Designing a nanobody against a HigA family antidote protein

The surface this nanobody covers runs from the target's N-terminal region across neighbouring helices, mixing exposed hydrophobic side chains with several acidic ones. The target is an addiction module antidote protein of the HigA family, from Leptolyngbyaceae, and the binder is a 123-residue VHH. All structures and binding effects described here are computed, and none has been measured.

Target sequence: MTETRFNHLPLCDRPMPAAEVIKDMYMEDMSGAQLATAIDVSASTVSRMLNGKSALTPELAIKICAHIGGSPAVLMRIETEYRLAIAQLETDTSKIKPRELVTA

Starting nanobody: QVQLVETGGGLVQAGGSLRLSCVASGGTRSISSMGWFRQAPGKERDFVAGIITSTGDTYYQDSVKGRFTISRDNAKNTVYLQMNSLKPEDTAVYYCKARVYSGGLLGSGEAVWGRGTLVTVSS

Backbone model:
Amino acid sequence: MTETRFNHLPLCDRPMPAAEVIKDMYMEDMSGAQLATAIDVSASTVSRMLNGKSALTPELAIKICAHIGGSPAVLMRIETEYRLAIAQLETDTSKIKPRELVTA
Amino acid sequence: QVQLVETGGGLVQAGGSLRLSCVASGGTRSISSMGWFRQAPGKERDFVAGIITSTGDTYYQDSVKGRFTISRDNAKNTVYLQMNSLKPEDTAVYYCKARVYSGGLLGSGEAVWGRGTLVTVSS
Repeated sequence: MTETRFNHLPLCDRPMPAAEVIKDMYMEDMSGAQLATAIDVSASTVSRMLNGKSALTPELAIKICAHIGGSPAVLMRIETEYRLAIAQLETDTSKIKPRELVTA
Repeated sequence: QVQLVETGGGLVQAGGSLRLSCVASGGTRSISSMGWFRQAPGKERDFVAGIITSTGDTYYQDSVKGRFTISRDNAKNTVYLQMNSLKPEDTAVYYCKARVYSGGLLGSGEAVWGRGTLVTVSS
């Protein structure tokens, strides 16, 4: 049910979390535990982010990119768009009306 | 099943340019990202560049940033790698990769790889 808004879209148009980008960049030759050690972060923190159980944070993005390269800003934009898409599926706005601007 | 075919490899002098193409066919609606990896003789396969289909966001290995550009033509299901200012260390077999999902948003994707195209950069 949580994916109803997206089910009409091809899979290639569905939103993707930053964790999948991070996996593409390093999971061919590095484990999450190795990444956690390299950036001095707990293994559970990295594991939760990589498995979708927690959002990528700006601090974690910076630490990850310092080790594996890439742009924290790009990762954060990807993550934000993903989290917004999920939130739009779960947030009912039908009773919220646009503000009417009487002076404009 | 998704299949990927790379073209555009060849021999080029240092400082030169090449454009690689990767054409995807078969079930391409299930592709969530595409990218390029390379493997030099005697080395492990390294990430080069990727592009996210839904947002168009690109990401690059630091060693190629500013020299290589990944792009996608959605109408042709084709991803390109424009390689400029080539160096001998860019010599490798370049592989196209697609991440293919079967029915979910997260975690269920599988990698599909092309057969590779050889790029040789002479000094």

Residues are numbered sequentially along each chain, without an antibody numbering scheme. At the start, the binder's Ile52 and Tyr59 in CDR2 lie over the target's Val21 and its neighbours, while the binder's Ser33, Lys97 and Arg99 converge on the target's Asp24. Each round mutates the template, meaning the best design so far.

Round 1 combines R29L in CDR1, S54W in CDR2, and R99Y and S102L in CDR3, for a large predicted loss. In the template, Arg29 rests on the target's Pro10, Ser54 on its Asp13, and Arg99 pairs with its Asp24, while Ser102 only grazes its Leu11. The variant has no reliable pose, so the damage cannot be traced to one mutation.

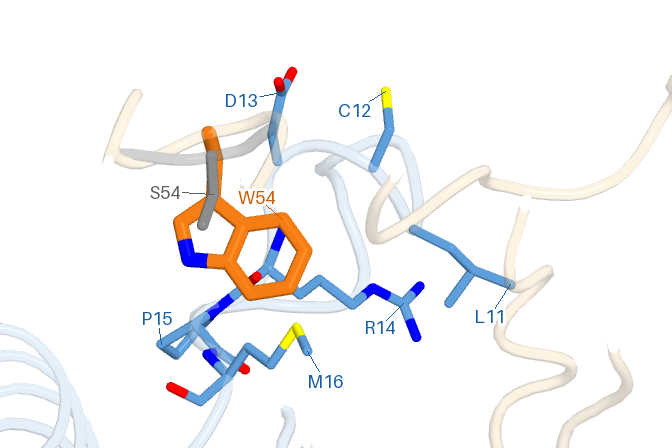
S54W near the target's Cys12, Asp13 and Arg14, with the variant laid onto the earlier pose, the old side chain gray, the new one orange and the target's residues blue. Here and below, any dashes link polar atoms that lie close in one sampled model; a bond that most other predictions lack is treated as absent in the text.

Round 2 tries S33V in CDR1, and the predicted loss is large. Ser33 sits against the target's Met16 and hydrogen bonds to its Asp24. Valine is branched and has no hydroxyl, so it probably puts carbon where the carboxylate needs a donor. The complex cannot be modelled with confidence.

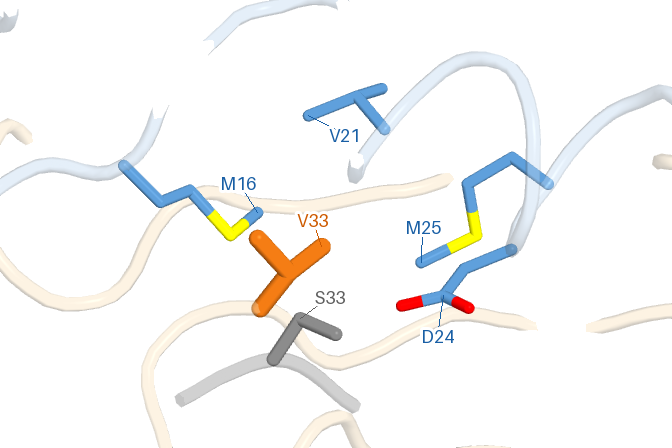
S33V with the target's Met16, Val21, Asp24 and Met25.

S33Y, in round 3, gives a predicted loss, again without a dependable pose. Tyrosine has a hydroxyl, but carries it at the far end of a ring. The bond to the target's Asp24 seems to need a donor close to the binder's backbone.

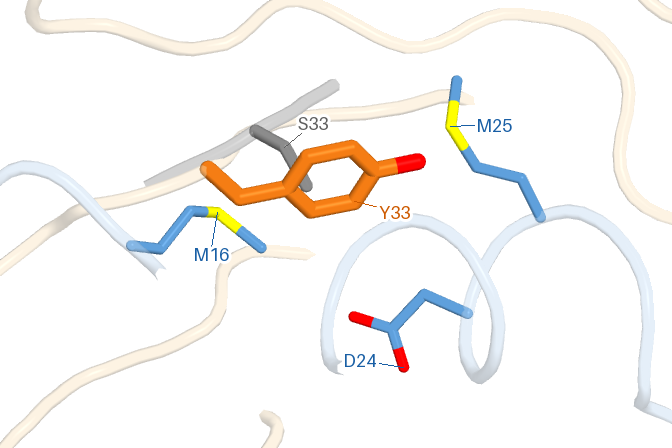
S33Y beside the target's Met16, Asp24 and Met25.

Round 4 makes R29K, which leaves predicted binding about the same. Arg29 lies on the target's Pro10, whereas Lys29 makes a main-chain hydrogen bond with its Cys12, something that needs no particular side chain. The binder's Phe37 also slips off the target's Glu28. The starting design remains the template.

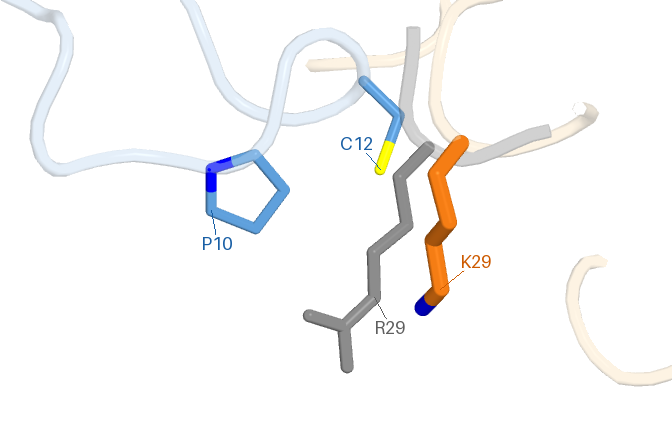
R29K near the target's Pro10 and Cys12.

In round 5, L105S in CDR3 brings a predicted gain. Leu105 only brushes the target's Glu3, Arg14, Pro15 and Ile86, and Ser105 has no persistent partner. The binder's Leu106 now reaches the target's Arg14, while Phe37 leaves Glu28. These contacts hardly explain the gain, though serine may suit an exposed position better than a poorly buried leucine. L105S enters the template.

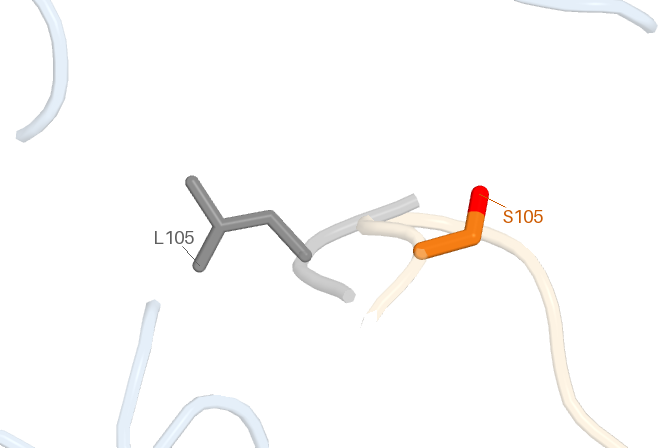
L105S, with the old binder laid onto the new pose and no target residue close enough to draw.

Round 6 introduces Y59L in CDR2, and the result is a predicted gain. Tyr59 covers the target's Val21 and Met25 and hydrogen bonds to its Asp24. Leucine gives up that bond, keeps the hydrophobic contacts and extends them to the target's Tyr26, Val74 and Ile78. The backbone of the binder's Tyr60 also bonds to Tyr26, although Leu106 lets go of Arg14. A branched aliphatic side chain appears to fit this greasy patch better than a flat ring. The mutation is kept.

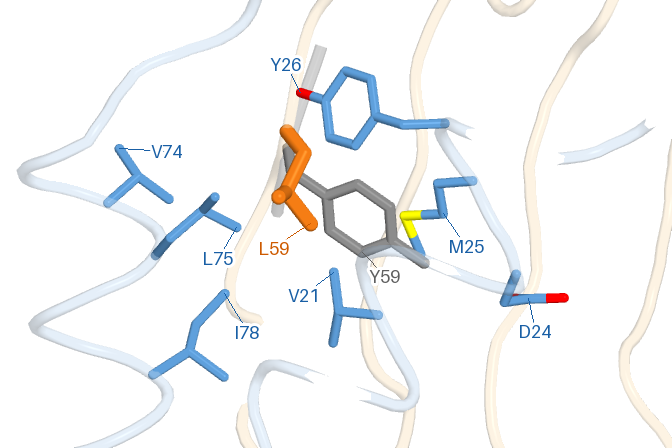
Y59L among the target's Val21, Met25, Tyr26, Val74 and Ile78.

With L106Y in round 7, there is no clear predicted change. Leu106 in CDR3 touches the target's Pro17 and Glu20. Tyrosine retains both, adds the target's Glu3 and Tyr82, and hydrogen bonds to the latter. The extra contact may merely repay the cost of desolvating and ordering the ring. The template keeps leucine.

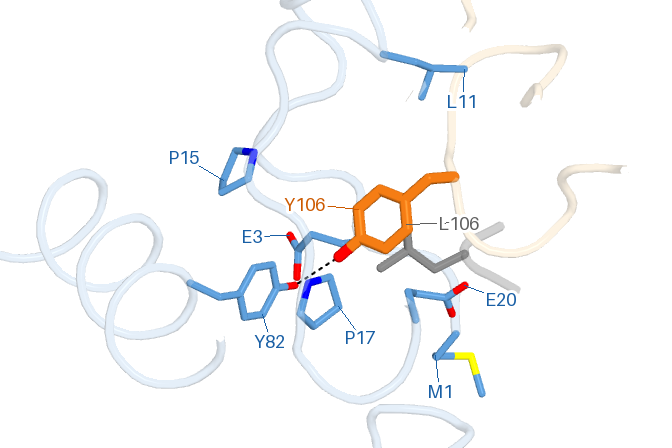
L106Y with the target's Glu3, Pro17, Glu20 and Tyr82.

Round 8 tests S33F and yields a large predicted loss. Phenylalanine presses against the target's Asp24 without replacing serine's hydrogen bond. Farther away, the binder's Leu59 and Tyr60 lose the target's Tyr26, and the binder's Asp62 loses Gly69. Bulk at position 33 seems to unseat the nanobody well beyond the mutation itself.

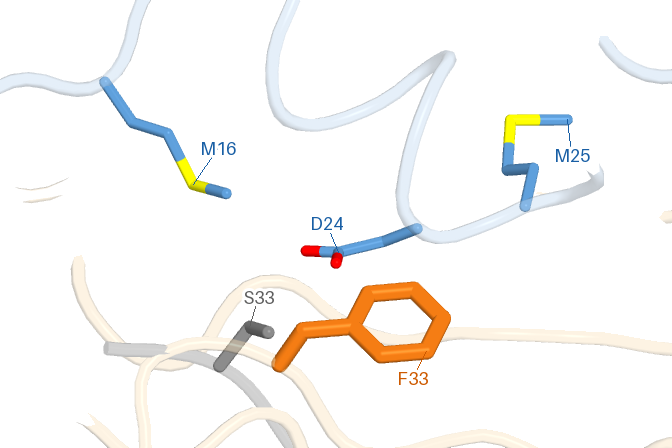
S33F beside the target's Met16, Asp24 and Met25.

G104S in round 9 is predicted to be neutral. Gly104 in CDR3 just skims the target's Glu3, and Ser104 gains a hydrogen bond through its backbone to the target's Arg14. Such a peripheral bond competes with water and may be worth little. The template is unchanged.

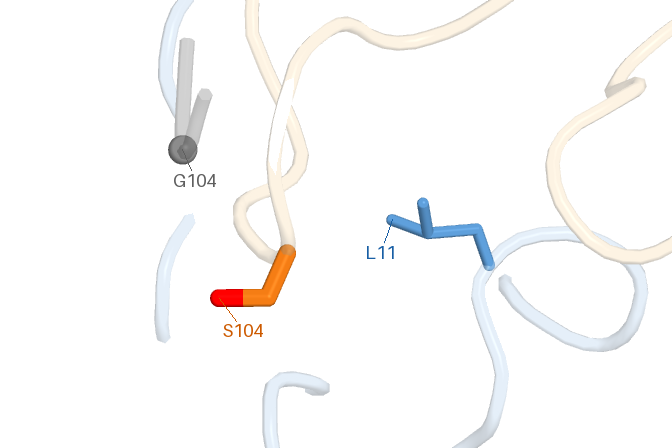
G104S near the target's Leu11, with the old binder laid onto the new pose.

Round 10 makes T58A in CDR2, with little predicted effect. Threonine and alanine alike lie at the very edge of contact with the target's Val74, so the side chain seems to contribute little. Thr58 stays.

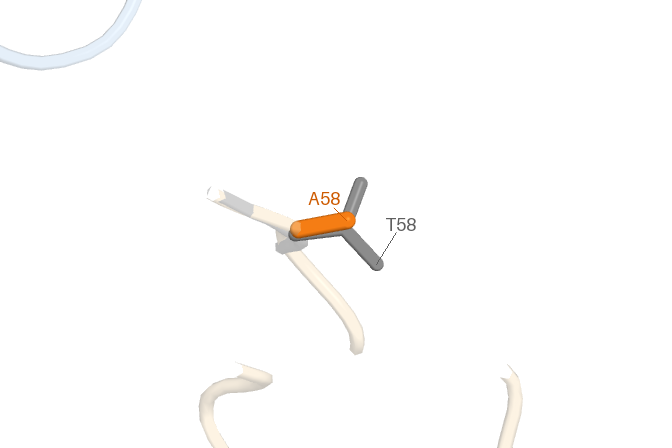
T58A, with no target residue near enough to be drawn.

For I52W, in round 11, the prediction is a large loss. Ile52 in CDR2 nestles against the target's Met16, Val21 and Ile78, and with tryptophan no credible pose emerges. The site is hydrophobic, but probably too tight for an indole.

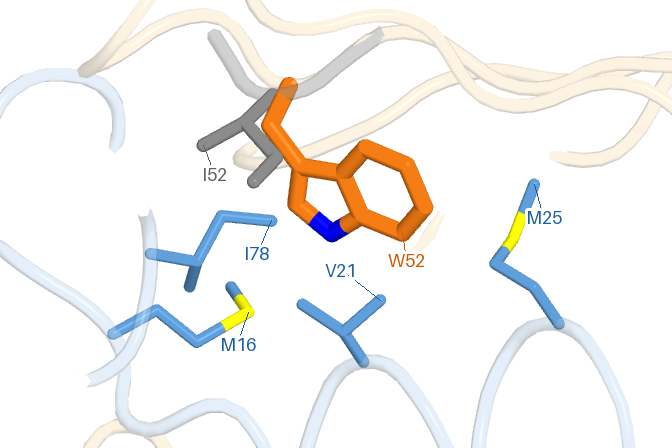
I52W among the target's Met16, Val21, Met25 and Ile78.

Round 12 brings together S33R, T53N, R99K and G104F, giving a predicted loss. Arg33 forms salt bridges with the target's Glu20 and Asp24 and lies along its Met16 and Met25. Lys99 preserves arginine's pairing with Asp24, but the binder's Lys97 loses its own. Asn53 eases away from the target's Cys12, and Phe104 scarcely reaches its Thr2 and Glu3. Positive charges may be competing for one carboxylate, although no mutation is isolated here.

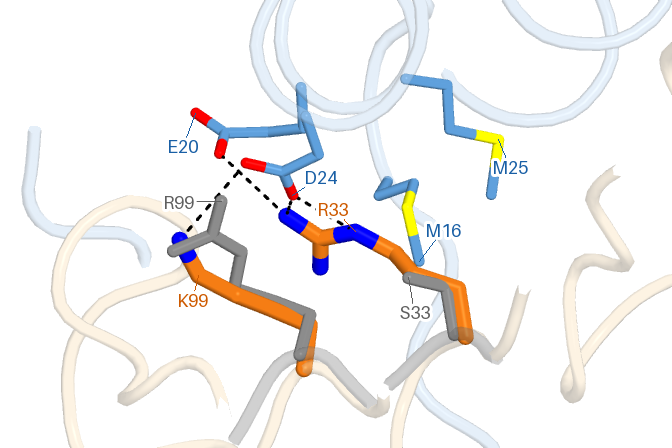
S33R and R99K around the target's Met16, Glu20, Asp24 and Met25.

Round 13 places S30W in CDR1, and a predicted loss follows. Ser30 hardly meets the target's Leu11, whereas tryptophan rests on it, and the binder's Leu106 regains the target's Arg14. The contacts do not account for the loss; a cost to the loop's own conformation is one possibility.

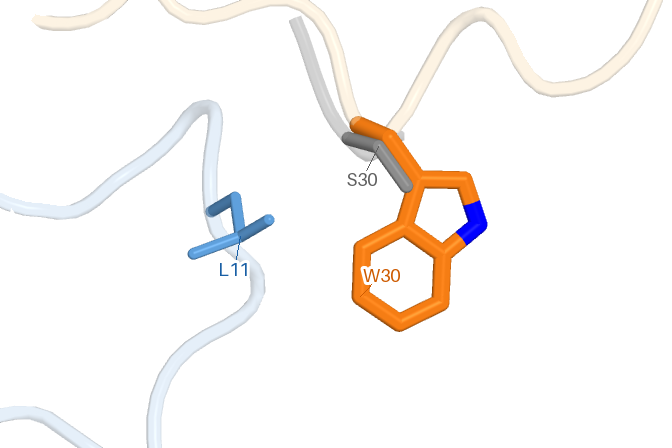
S30W next to the target's Leu11.

In round 14, S32K, I51R, S54V and Y101R together produce a large predicted loss. Ser54 lies on the target's Asp13 and hydrogen bonds to the main chain of Cys12 and Arg14; valine keeps only the Asp13 contact. The binder's Tyr60 also loses its bond to the target's Tyr26. Lys32 settles on the target's Met16, and Arg101 keeps tyrosine's contact with Leu11 while adding Arg14 and a salt bridge to Glu20. Arg51, like isoleucine, is almost clear of the target's Met25. The lost hydrogen bonds are plausible culprits, but so is a new charge at position 51, which usually faces into a nanobody's fold.

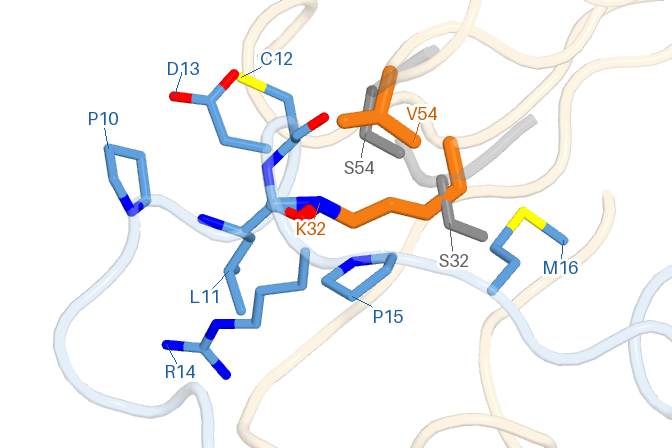
S54V and S32K along the target's stretch from Pro10 to Met16.

Round 15 combines T28H, D57E, T58V and R99Y, and predicted binding holds level. Glu57 keeps aspartate's salt bridge to the target's Arg77 and its contact with Ile78, and adds Val74, but still sits near the like-charged Glu81. Tyr99 trades the salt bridge with the target's Asp24 for contact with Met16 and Asp24 and a hydrogen bond to Glu20. Positions 28 and 58 remain marginal, and the binder's Leu106 picks up the target's Asn51. Arg99 looks replaceable, at least in this company, but none of these mutations is kept.

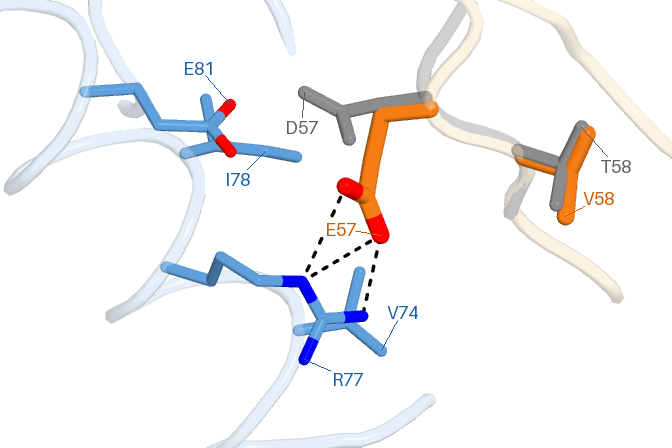
D57E and T58V near the target's Val74, Arg77, Ile78 and Glu81.

R29K, S30N, D57S and R99I make up round 16, which ends in a predicted loss. Lys29 keeps the main-chain bond to the target's Cys12 that Arg29 now makes, and Asn30 leans on its Leu11. Ser57 hydrogen bonds to the target's Glu81 but abandons Arg77 and Ile78. Ile99 touches the target's Asp24 with no charge to offer, while the binder's Ser33 and Lys97 lose their hydrogen bond and salt bridge there, and Tyr60 loses Tyr26. Leaving Asp24 so poorly satisfied is a likely cost, though the causes cannot be separated.

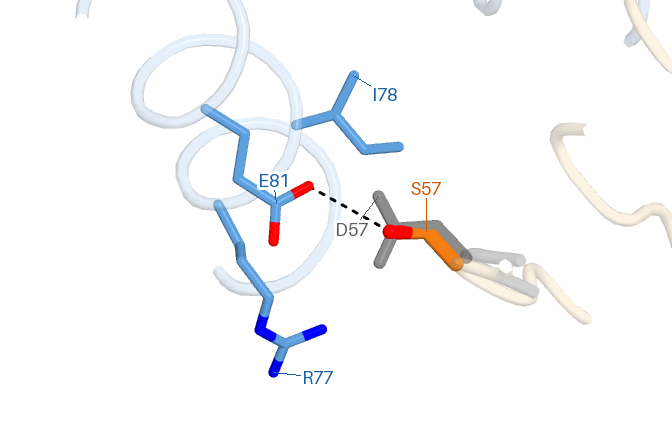
D57S with the target's Arg77, Ile78 and Glu81.

Round 17 joins R29S, S32A, T55S and G104S for a predicted gain. Ser29 preserves the main-chain bond to the target's Cys12. The rest remain glancing contacts: Ala32 with the target's Met16, Ser55 with its Glu81, and Ser104 with its Asn7, Leu11 and Arg14. Nothing here explains the gain, and since G104S alone had no predicted effect, the credit stays with the group. All four join the template.

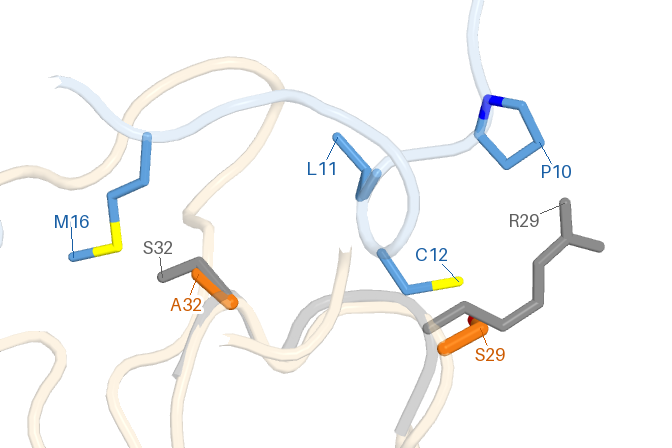
R29S and S32A near the target's Pro10, Leu11, Cys12 and Met16.

Round 18 makes D57I, and the outcome is a predicted gain. Asp57 pairs with the target's Arg77 and touches Ile78, but lies close to Glu81. Isoleucine gives up the salt bridge and rests on Arg77 and Ile78. It probably relieves the repulsion while covering hydrophobic surface that serine left bare. Elsewhere, the binder's Ser105 bonds to the target's Thr2, and Phe37 comes away from Met25 and Glu28. D57I is carried forward.

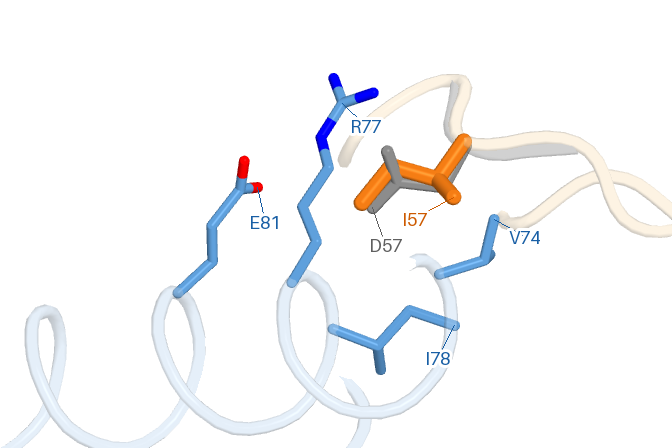
D57I with the target's Val74, Arg77, Ile78 and Glu81.

G107S, in round 19, makes no real predicted difference. Gly107 in CDR3 is only just within reach of the target's Met1; serine lies against it and hydrogen bonds to its backbone, while the binder's Phe37 recovers the target's Glu28. A chain terminus is probably too mobile to be much of an anchor, and Gly107 stays.

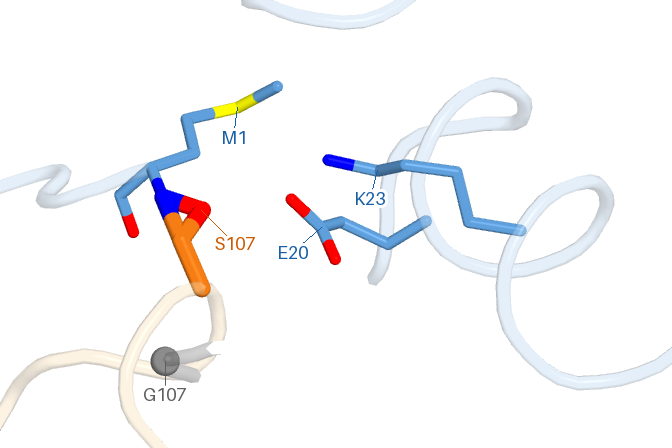
G107S near the target's Met1, Glu20 and Lys23.

The best design is the template from round 18, carrying R29S, S32A, T55S, D57I, Y59L, G104S and L105S. It shows a large predicted gain over the start, and its interface is modelled with confidence.

Final nanobody: QVQLVETGGGLVQAGGSLRLSCVASGGTSSIASMGWFRQAPGKERDFVAGIITSSGITLYQDSVKGRFTISRDNAKNTVYLQMNSLKPEDTAVYYCKARVYSGSSLGSGEAVWGRGTLVTVSS

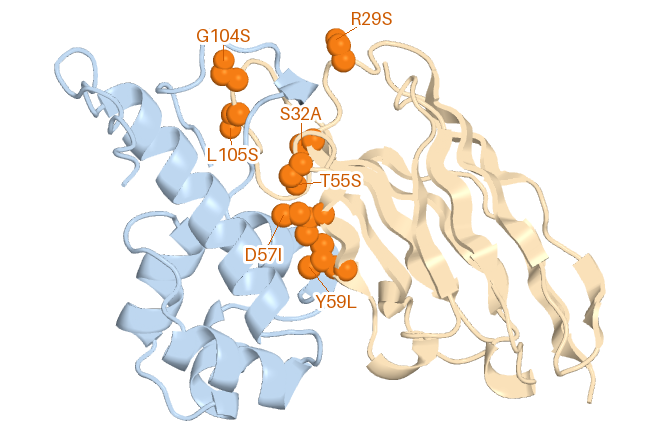
The whole final complex, with the target pale blue, the binder pale orange and the side chains that differ from the start as orange spheres.

The predictions favor medium-sized aliphatic side chains over the target's patch of Val21, Met25, Tyr26, Val74 and Ile78. The binder's Ile52, Ile57 and Leu59 supply them, supported by Phe47 and the backbone bond from Tyr60. At position 59, leucine does better than a tyrosine with a hydrogen bond, and at 57, isoleucine does better than an aspartate whose salt bridge comes with a nearby like charge.

The target's Glu20, Asp24 and Glu28 call for polar partners: the small hydroxyl of the binder's Ser33, with Lys97 and Arg99 providing charge, although tyrosine at 99 is tolerated in one combination. Along the target's Cys12 to Arg14, the favored design relies largely on hydrogen bonds to the main chain, from the binder's Ser29 and Ser54. At the rim, small residues suffice at binder positions 32, 55, 104 and 105, and added contacts at 106 or 107 bring no predicted benefit. The predictions argue against tryptophan at 30 or 52, an acid at 57 facing the target's Glu81, and branched or bulky replacements for Ser33.